The target is pyridoxal phosphate homeostasis protein from Lentisphaerota.

Target sequence: MKPQLEGIKLRISQASEQSGRRPEDVKLVAVCKTFPPEAVLEAYNAGQRMFGENRVQEMFSKAGILPPDIEWHLIGHLQGNKAVNAVRTAKMIHAVDSEDLIARINRIALASGNKQEILLEINISGEESKFGLGNEAQIMKCAEAALKSTNVELRGLMTMAPYEAPEIELRKIFSGLRELRNKIETAYSARLPELSMGMSGDYEAAIAEGATIVRIGTAIFGKRTKNAN

Starting minibinder sequence: DELDENGLTAEERRLLLLFSNVRRVRRQGRLLLKDDPDMSAEDVEAWYEEQKDYAIKLRKFTEAQFEAATPRYEREFPGPDGGPFTAN

Computed backbone of the complex, before any changes:
Amino acid sequence: MKPQLEGIKLRISQASEQSGRRPEDVKLVAVCKTFPPEAVLEAYNAGQRMFGENRVQEMFSKAGILPPDIEWHLIGHLQGNKAVNAVRTAKMIHAVDSEDLIARINRIALASGNKQEILLEINISGEESKFGLGNEAQIMKCAEAALKSTNVELRGLMTMAPYEAPEIELRKIFSGLRELRNKIETAYSARLPELSMGMSGDYEAAIAEGATIVRIGTAIFGKRTKNAN
Amino acid sequence: DELDENGLTAEERRLLLLFSNVRRVRRQGRLLLKDDPDMSAEDVEAWYEEQKDYAIKLRKFTEAQFEAATPRYEREFPGPDGGPFTAN
Repeated sequence: MKPQLEGIKLRISQASEQSGRRPEDVKLVAVCKTFPPEAVLEAYNAGQRMFGENRVQEMFSKAGILPPDIEWHLIGHLQGNKAVNAVRTAKMIHAVDSEDLIARINRIALASGNKQEILLEINISGEESKFGLGNEAQIMKCAEAALKSTNVELRGLMTMAPYEAPEIELRKIFSGLRELRNKIETAYSARLPELSMGMSGDYEAAIAEGATIVRIGTAIFGKRTKNAN
Repeated sequence: DELDENGLTAEERRLLLLFSNVRRVRRQGRLLLKDDPDMSAEDVEAWYEEQKDYAIKLRKFTEAQFEAATPRYEREFPGPDGGPFTAN
């Protein structure tokens, strides 16, 4: 575990420096979906503090038995009926894609006296079958709703690139997310510091285009079968 | 056996942390039953048993060691624990 984690951190540092950025400008979220709590604890003991989960119940479960200073990121689609336990557990929710979900998160966070960090998930490619906001008018409405919410903190944007896309397409997707973030900042006089983009196959290209959060799983934990309990 | 400032061995500290964690898992089970529409009481019971097994293993104990230590822990460190998970 530790050599894989250190190797990934080294490559992140190298990609950052090649792009004129500091290594600390890029946060690593170790994606632990499908891996048992023992694997997460091993990475934690190697120094990792930010972990990602796709499903609320798995995140909630792992958070309950693992060290409390882990920062949990919910990176998968969030159904509104699961939002109570998501807000209770997640440091950041990445896949927010509707005004209704923003309002629900805000209500839950208000009830607990907390402020929930979120990212808006953006469908840059425009594929109608993909998750995320693909319409600029809807994007701006969601951004405005989040910025007006007293117990939600809009930190930035998230996107996912197509599996095995060519690098030129990847760079266009990632720069498009950055440009959209800048447009929202100008329109609302807001600061959106986070760009969550880049995974195991494309994080170096994402860093070159300004990623601040990369989400890496198999390169840290290895491949896993479904019988890992 | 070296004792800490509270009169506990290293193993006793690990057991105390284990029992504290299992109490937290029981409270989590009540939250799942209350707040997750996909979870029945039977689902939460199965979930709790799996989480308890993980908590025991992560602290390098066996189920037998945990069960043997439970009466002493409950006597020496009384506190609220979760009752059974029931459909209301």

Every structure and every change in binding described here is a computational prediction, not an observation.

Q: Briefly, what does R24L/W47Y in the binder do to predicted binding?

A: It impairs it severely. In the starting design, which is the first reference, R24 on helix 1 hydrogen-bonds to the backbone of target G64, while W47 on helix 2 hydrogen-bonds to target S61 and rests against it. The variant cannot be placed reliably on the target. A leucine side chain cannot replace arginine's hydrogen bond, but this round does not separate the two substitutions.

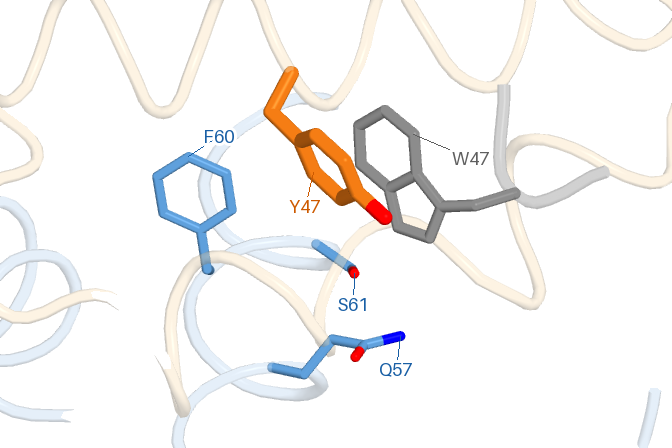
W47Y is overlaid on the reference pose near target Q57, F60 and S61, with the old side chain gray, the new one orange and target residues blue. Dashes in these pictures mark polar contacts in a single prediction; a bond that most other predictions lack is treated as absent in the text.

Q: Is the target predicted to be bound less tightly after A55R?

A: Yes, far less tightly. A55 on helix 2 only grazes target I65, and with arginine there the model finds no dependable binding position. A long, charged side chain probably fits poorly beside this hydrophobic residue.

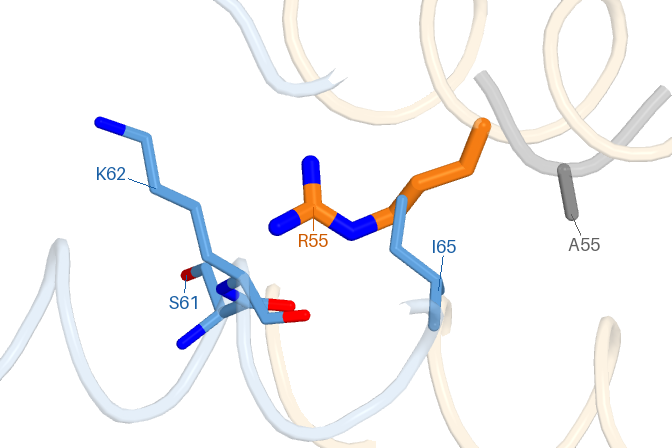
A55R is shown with target S61, K62 and I65.

Q: How does the R59W variant fare against the target in the model, compared with the reference?

A: It fares better and becomes the reference. R59 on helix 2 has no lasting contact with the target, whereas W59 lies against target P67 and hydrogen-bonds to the backbone of target I65. Tryptophan seems to suit this spot because it offers both a flat face for proline and a hydrogen-bond donor.

Other contacts adjust too. Binder N21 moves its backbone hydrogen bond from target G64 to I65, and binder R24 gains contacts with target A63 and G64. Binder L31 leaves target F60, and binder D36 loses its salt bridge to target K82.

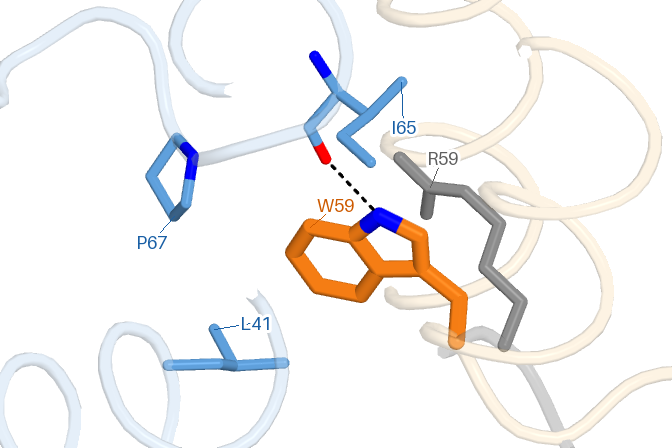
R59W is shown with target L41, I65 and P67.

Q: How is L31Q/L58R expected to affect this binder relative to the reference?

A: It probably underperforms the reference by a wide margin. L31 on helix 1 leans on target R88, and L58 on helix 2 nestles among target P37, E38, L41 and I65. No convincing complex emerges for the variant. Putting a charge into that largely hydrophobic patch is a plausible cause, though L31Q may contribute.

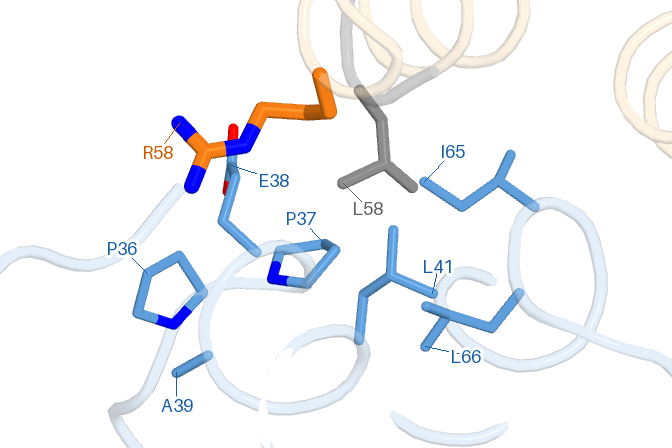
L58R is overlaid on the reference pose among target P37, E38, L41 and I65.

Q: If L31N/Q51L were adopted, would it be worth keeping for binding purposes?

A: No, predicted binding declines. N31 still touches target R88, as L31 does. On helix 2, Q51 hydrogen-bonds to the backbone of target S61 and contacts S61 and I65, but L51 keeps only the nonpolar contact with S61. Binder W47 gains a hydrogen bond to S61, which apparently does not compensate. The loss of glutamine's amide may matter, although its effect is not isolated.

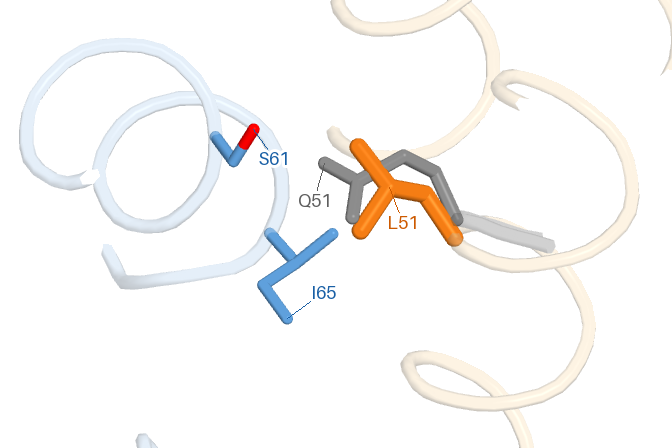
Q51L is shown with target S61 and I65.

Q: How does modelled binding shift, if at all, with Y54F/L58I?

A: It shifts sharply downward. Y54 on helix 2 covers target P37, E38 and I65 and hydrogen-bonds to E38. F54, lacking the hydroxyl, loses that bond and also the I65 contact. I58 touches the same target residues as L58, though its branched shape may fit them differently.

Binder N21, R24 and V25 also lose contacts with target I65, P68 and G64, respectively. Binder D36 and D38 gain salt bridges to target K82, and binder W47 a hydrogen bond to target S61, yet these do not rescue the variant. Either substitution could be responsible.

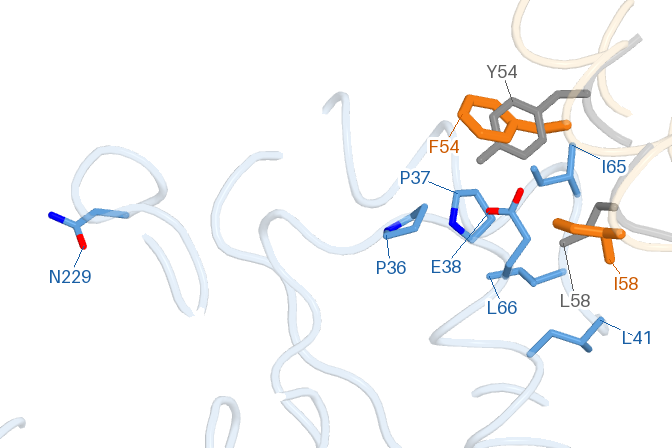
Y54F/L58I is shown with target P37, E38, L41 and I65.

Q: In short, what does L58W do to predicted binding?

A: It impairs it greatly. L58 fits against target P37, E38, L41 and I65, while the tryptophan variant has no trustworthy placement. Both side chains are hydrophobic, so the likely problem is excess bulk in a space that leucine already fills.

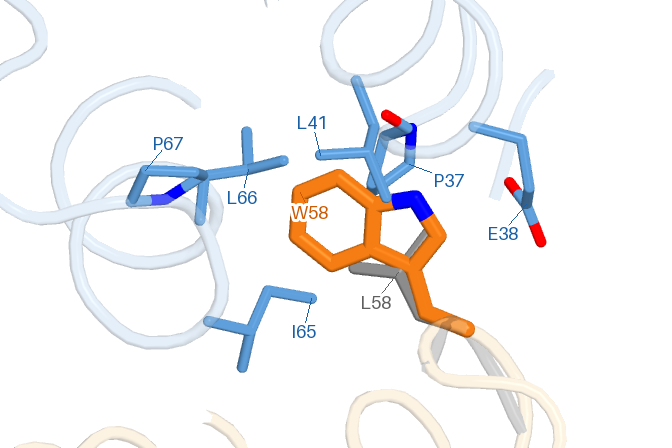
L58W is overlaid on the reference pose among target P37, E38, L41, I65 and P67.

Q: Will the target be held less tightly in the model after V25I/Y54A?

A: Yes, much less tightly. V25 on helix 1 sits against target G64, and Y54 supplies a ring over target P37 and I65 and a hydrogen bond to target E38. The variant's position on the target is uncertain. Alanine removes both ring and hydroxyl, and isoleucine might crowd the glycine, so either could hurt.

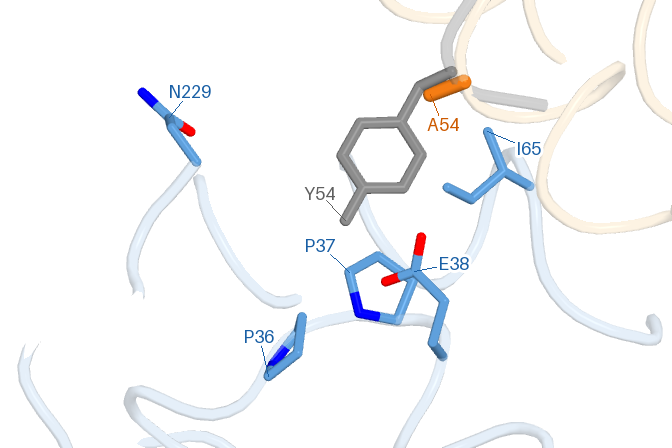
Y54A is shown with target P37, E38 and I65.

Q: How is Q28E predicted to fare compared with the reference?

A: It fares far worse. Q28 on helix 1 lies against target F60 and hydrogen-bonds to its backbone, but the glutamate variant yields no reliable complex. The two side chains are nearly the same size, which points to chemistry: glutamate cannot donate to a backbone carbonyl, and it brings a negative charge next to an aromatic ring.

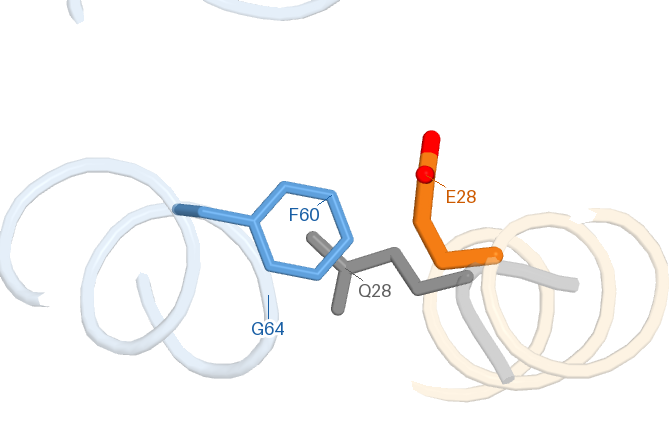
Q28E is shown with target F60 and G64.

Q: How does L32F measure up to the reference in the prediction?

A: It probably underperforms it, and heavily. L32 on helix 1 touches target F60, and with phenylalanine the model cannot settle on a binding position. Pairing two aromatic rings may sound attractive, but there seems to be too little room here for the larger side chain.

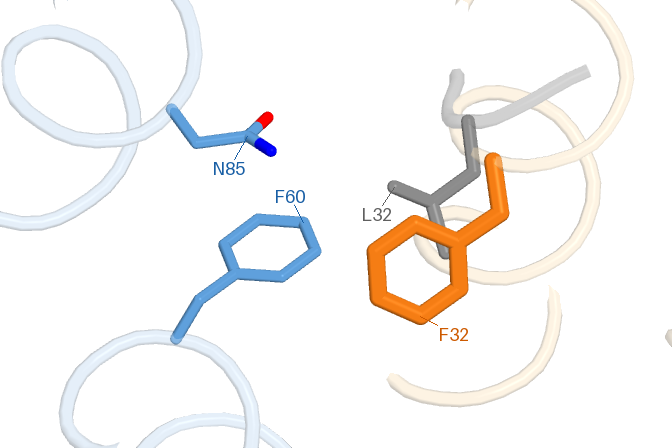
L32F is shown with target F60 and N85.

Q: Would F19L/V25I/Y54E/W59H be worth keeping for predicted binding?

A: No, binding is expected to decline steeply. F19 on helix 1 has no stable target contact, but V25 meets target G64, Y54 covers target P37, E38 and I65, and W59 engages target I65 and P67. No credible complex is found. Glutamate at 54 could repel E38, and histidine offers P67 a smaller face, but blame cannot be assigned among four substitutions.

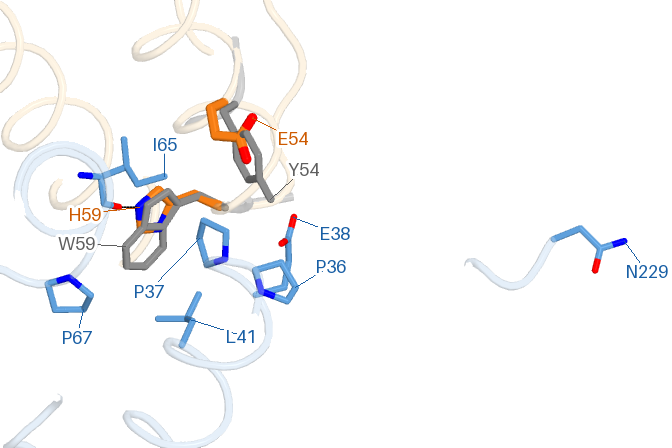
Y54E/W59H is shown with target P37, E38, L41, I65 and P67.

Q: Which way, if either, does computed binding shift with N21D/Q28K/L31A/Y54W?

A: It shifts far downward. N21 and Q28 on helix 1 hydrogen-bond to the backbones of target I65 and F60, respectively, while L31 touches target R88 and Y54 lies over target P37, E38 and I65. The variant cannot be positioned with confidence. Two neutral amides become charged, one side chain shrinks and another grows, and any of these changes could upset the fit.

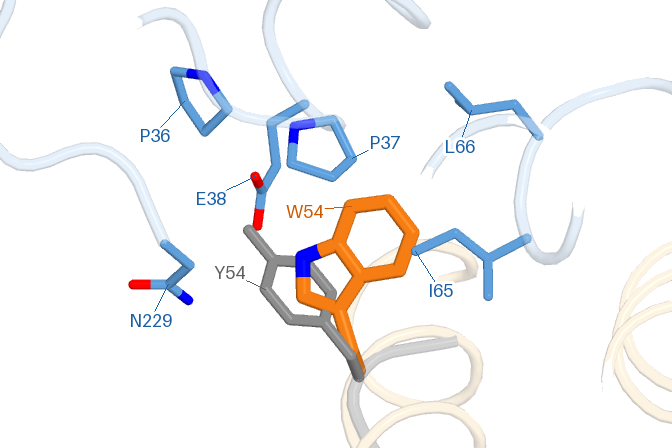
Y54W is overlaid on the reference pose near target P37, E38 and I65.

Q: Briefly, what does N21L/W47F do to predicted binding?

A: It improves it, and both substitutions join W59 in the reference. L21 gives up asparagine's hydrogen bond to the backbone of target I65 but stays against that residue, a natural hydrophobic partner. F47 keeps tryptophan's contact with target F60 and adds one with target S61.

Binder Q51 gains a hydrogen bond to S61, and binder D38 gains one to target N81 and a salt bridge to target K82. Binder R24 loses contacts with target A63, G64 and P68. A better nonpolar fit may explain the gain, but the credit belongs to the pair.

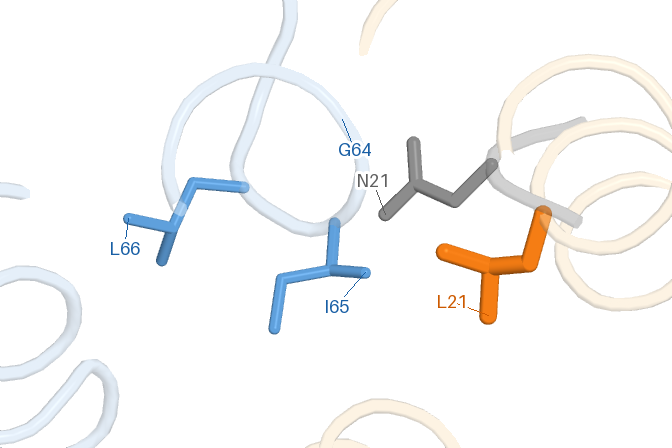
N21L is shown with target G64, I65 and L66.

Q: Is the target expected to be bound less tightly after L21F/L31K/F47H/Q51M?

A: Yes, far less tightly. In the reference, L21 meets target I65, L31 meets target R88, F47 lies on target F60 and S61, and Q51 hydrogen-bonds to S61. The model gives no dependable arrangement for the variant. Lysine could repel R88, and methionine cannot reproduce glutamine's hydrogen bonds. Extra bulk at 21 or polarity at 47 may add to the damage.

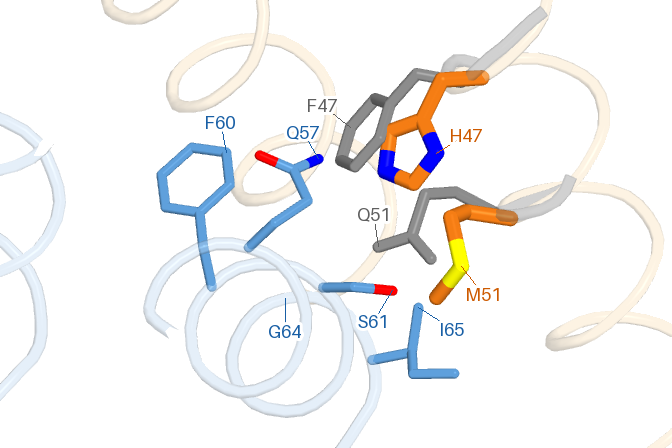
F47H/Q51M is overlaid on the reference pose near target F60, S61 and I65.

Q: How does the K57L variant fare in the model against the reference?

A: It fares much worse. K57 on helix 2 forms a salt bridge with target E38, whereas L57 makes no lasting contact. The binder shifts on the target, its R24 losing hydrogen bonds to the backbones of target G64 and L66, and its D38 losing one to target N81. The charge pair may help hold the whole binder in register.

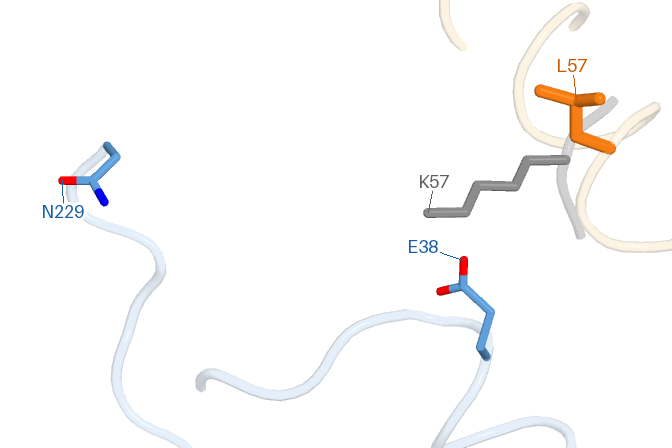
K57L is shown with target E38 and N229.

Q: How is L31F/D35Y/E50R/P71D expected to affect the binder relative to the reference?

A: It probably outperforms the reference, and all four substitutions are carried forward. L31 touches only target R88, while F31 reaches target F60, V84 and R88. Y35, also on helix 1, keeps aspartate's contact with V84 but gives up its salt bridge to R88. R50 on helix 2 just brushes target S61, where E50 has no stable contact, and position 71 on helix 3 has none before or after.

Binder D36 gains a hydrogen bond to target N85, binder R24 loses one to target G64, and binder R27 comes close to the like-charged R88. The wider aromatic coverage is a plausible source of the gain, but no substitution is tested alone.

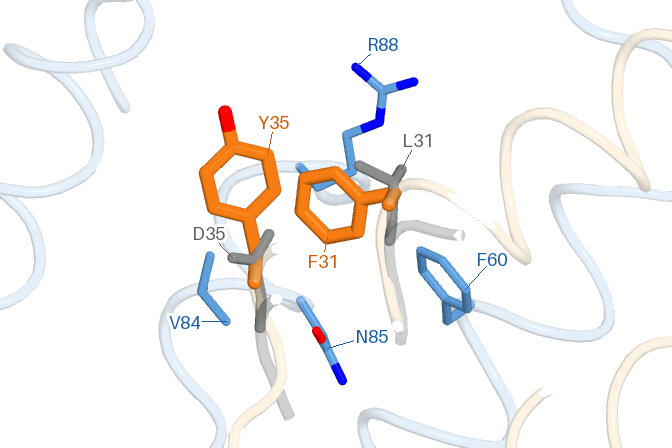
L31F/D35Y is shown with target F60, V84, N85 and R88.

Q: If G29Y/L32S/R50E/W59Y were adopted, would it be worth keeping for binding purposes?

A: Not especially; predicted binding barely changes, and the reference stays. Position 29 on helix 1 has no steady contact either way, S32 only skims target F60 where L32 rests on it, and E50 drops arginine's faint touch on target S61. Y59 keeps tryptophan's contact with target L41 and its hydrogen bond to the backbone of target I65, but loses target P67.

Binder R24 regains its hydrogen bond to target G64, while binder D36 loses its bridge to target K82 and binder L58 loses contact with target I65 and L66. The contacts do not explain why so many losses cost so little.

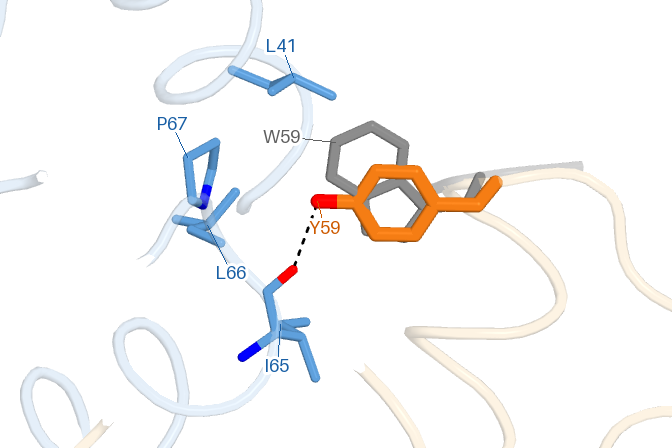
W59Y is shown with target L41, I65, L66 and P67.

The best design overall carries N21L/L31F/D35Y/W47F/E50R/R59W/P71D. It is predicted to bind far better than the starting design, with a confidently modelled interface.

Final sequence: DELDENGLTAEERRLLLLFSLVRRVRRQGRFLLKYDPDMSAEDVEAFYERQKDYAIKLWKFTEAQFEAATDRYEREFPGPDGGPFTAN

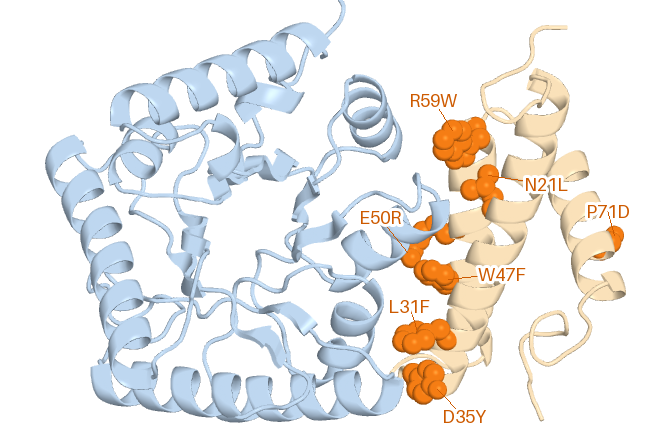
The whole final complex is shown with the target pale blue, the binder pale orange and the side chains that differ from the start as orange spheres.

The predictions favor a binder that covers two largely hydrophobic areas with well-sized side chains. Around target P37, L41, I65 and P67, they favor leucine at binder positions 21 and 58, tyrosine at 54, a small residue at 55 and an aromatic hydrogen-bond donor at 59, where tryptophan gives the only isolated gain. Around target F60, V84 and R88, they favor phenylalanine at binder positions 31 and 47, tyrosine at 35 and a side chain no bulkier than leucine at 32. The support for positions 21, 31, 35 and 47 comes from combined substitutions.

Polar contacts appear to keep these surfaces aligned. Binder Q28 and Q51 bond to the backbones of target F60 and S61, binder R24 bonds to that of target L66, and binder D36 and D38 pair with target K82. Lysine is also favored at binder position 57, although its bridge to target E38 is not seen in the final model.

The predictions argue against extra bulk at binder positions 32, 55 and 58, glutamate at 28 and leucine at 57. With less certainty, since other substitutions accompany them, they also disfavor replacing Q51 or Y54 and putting a charge at 31 or 58.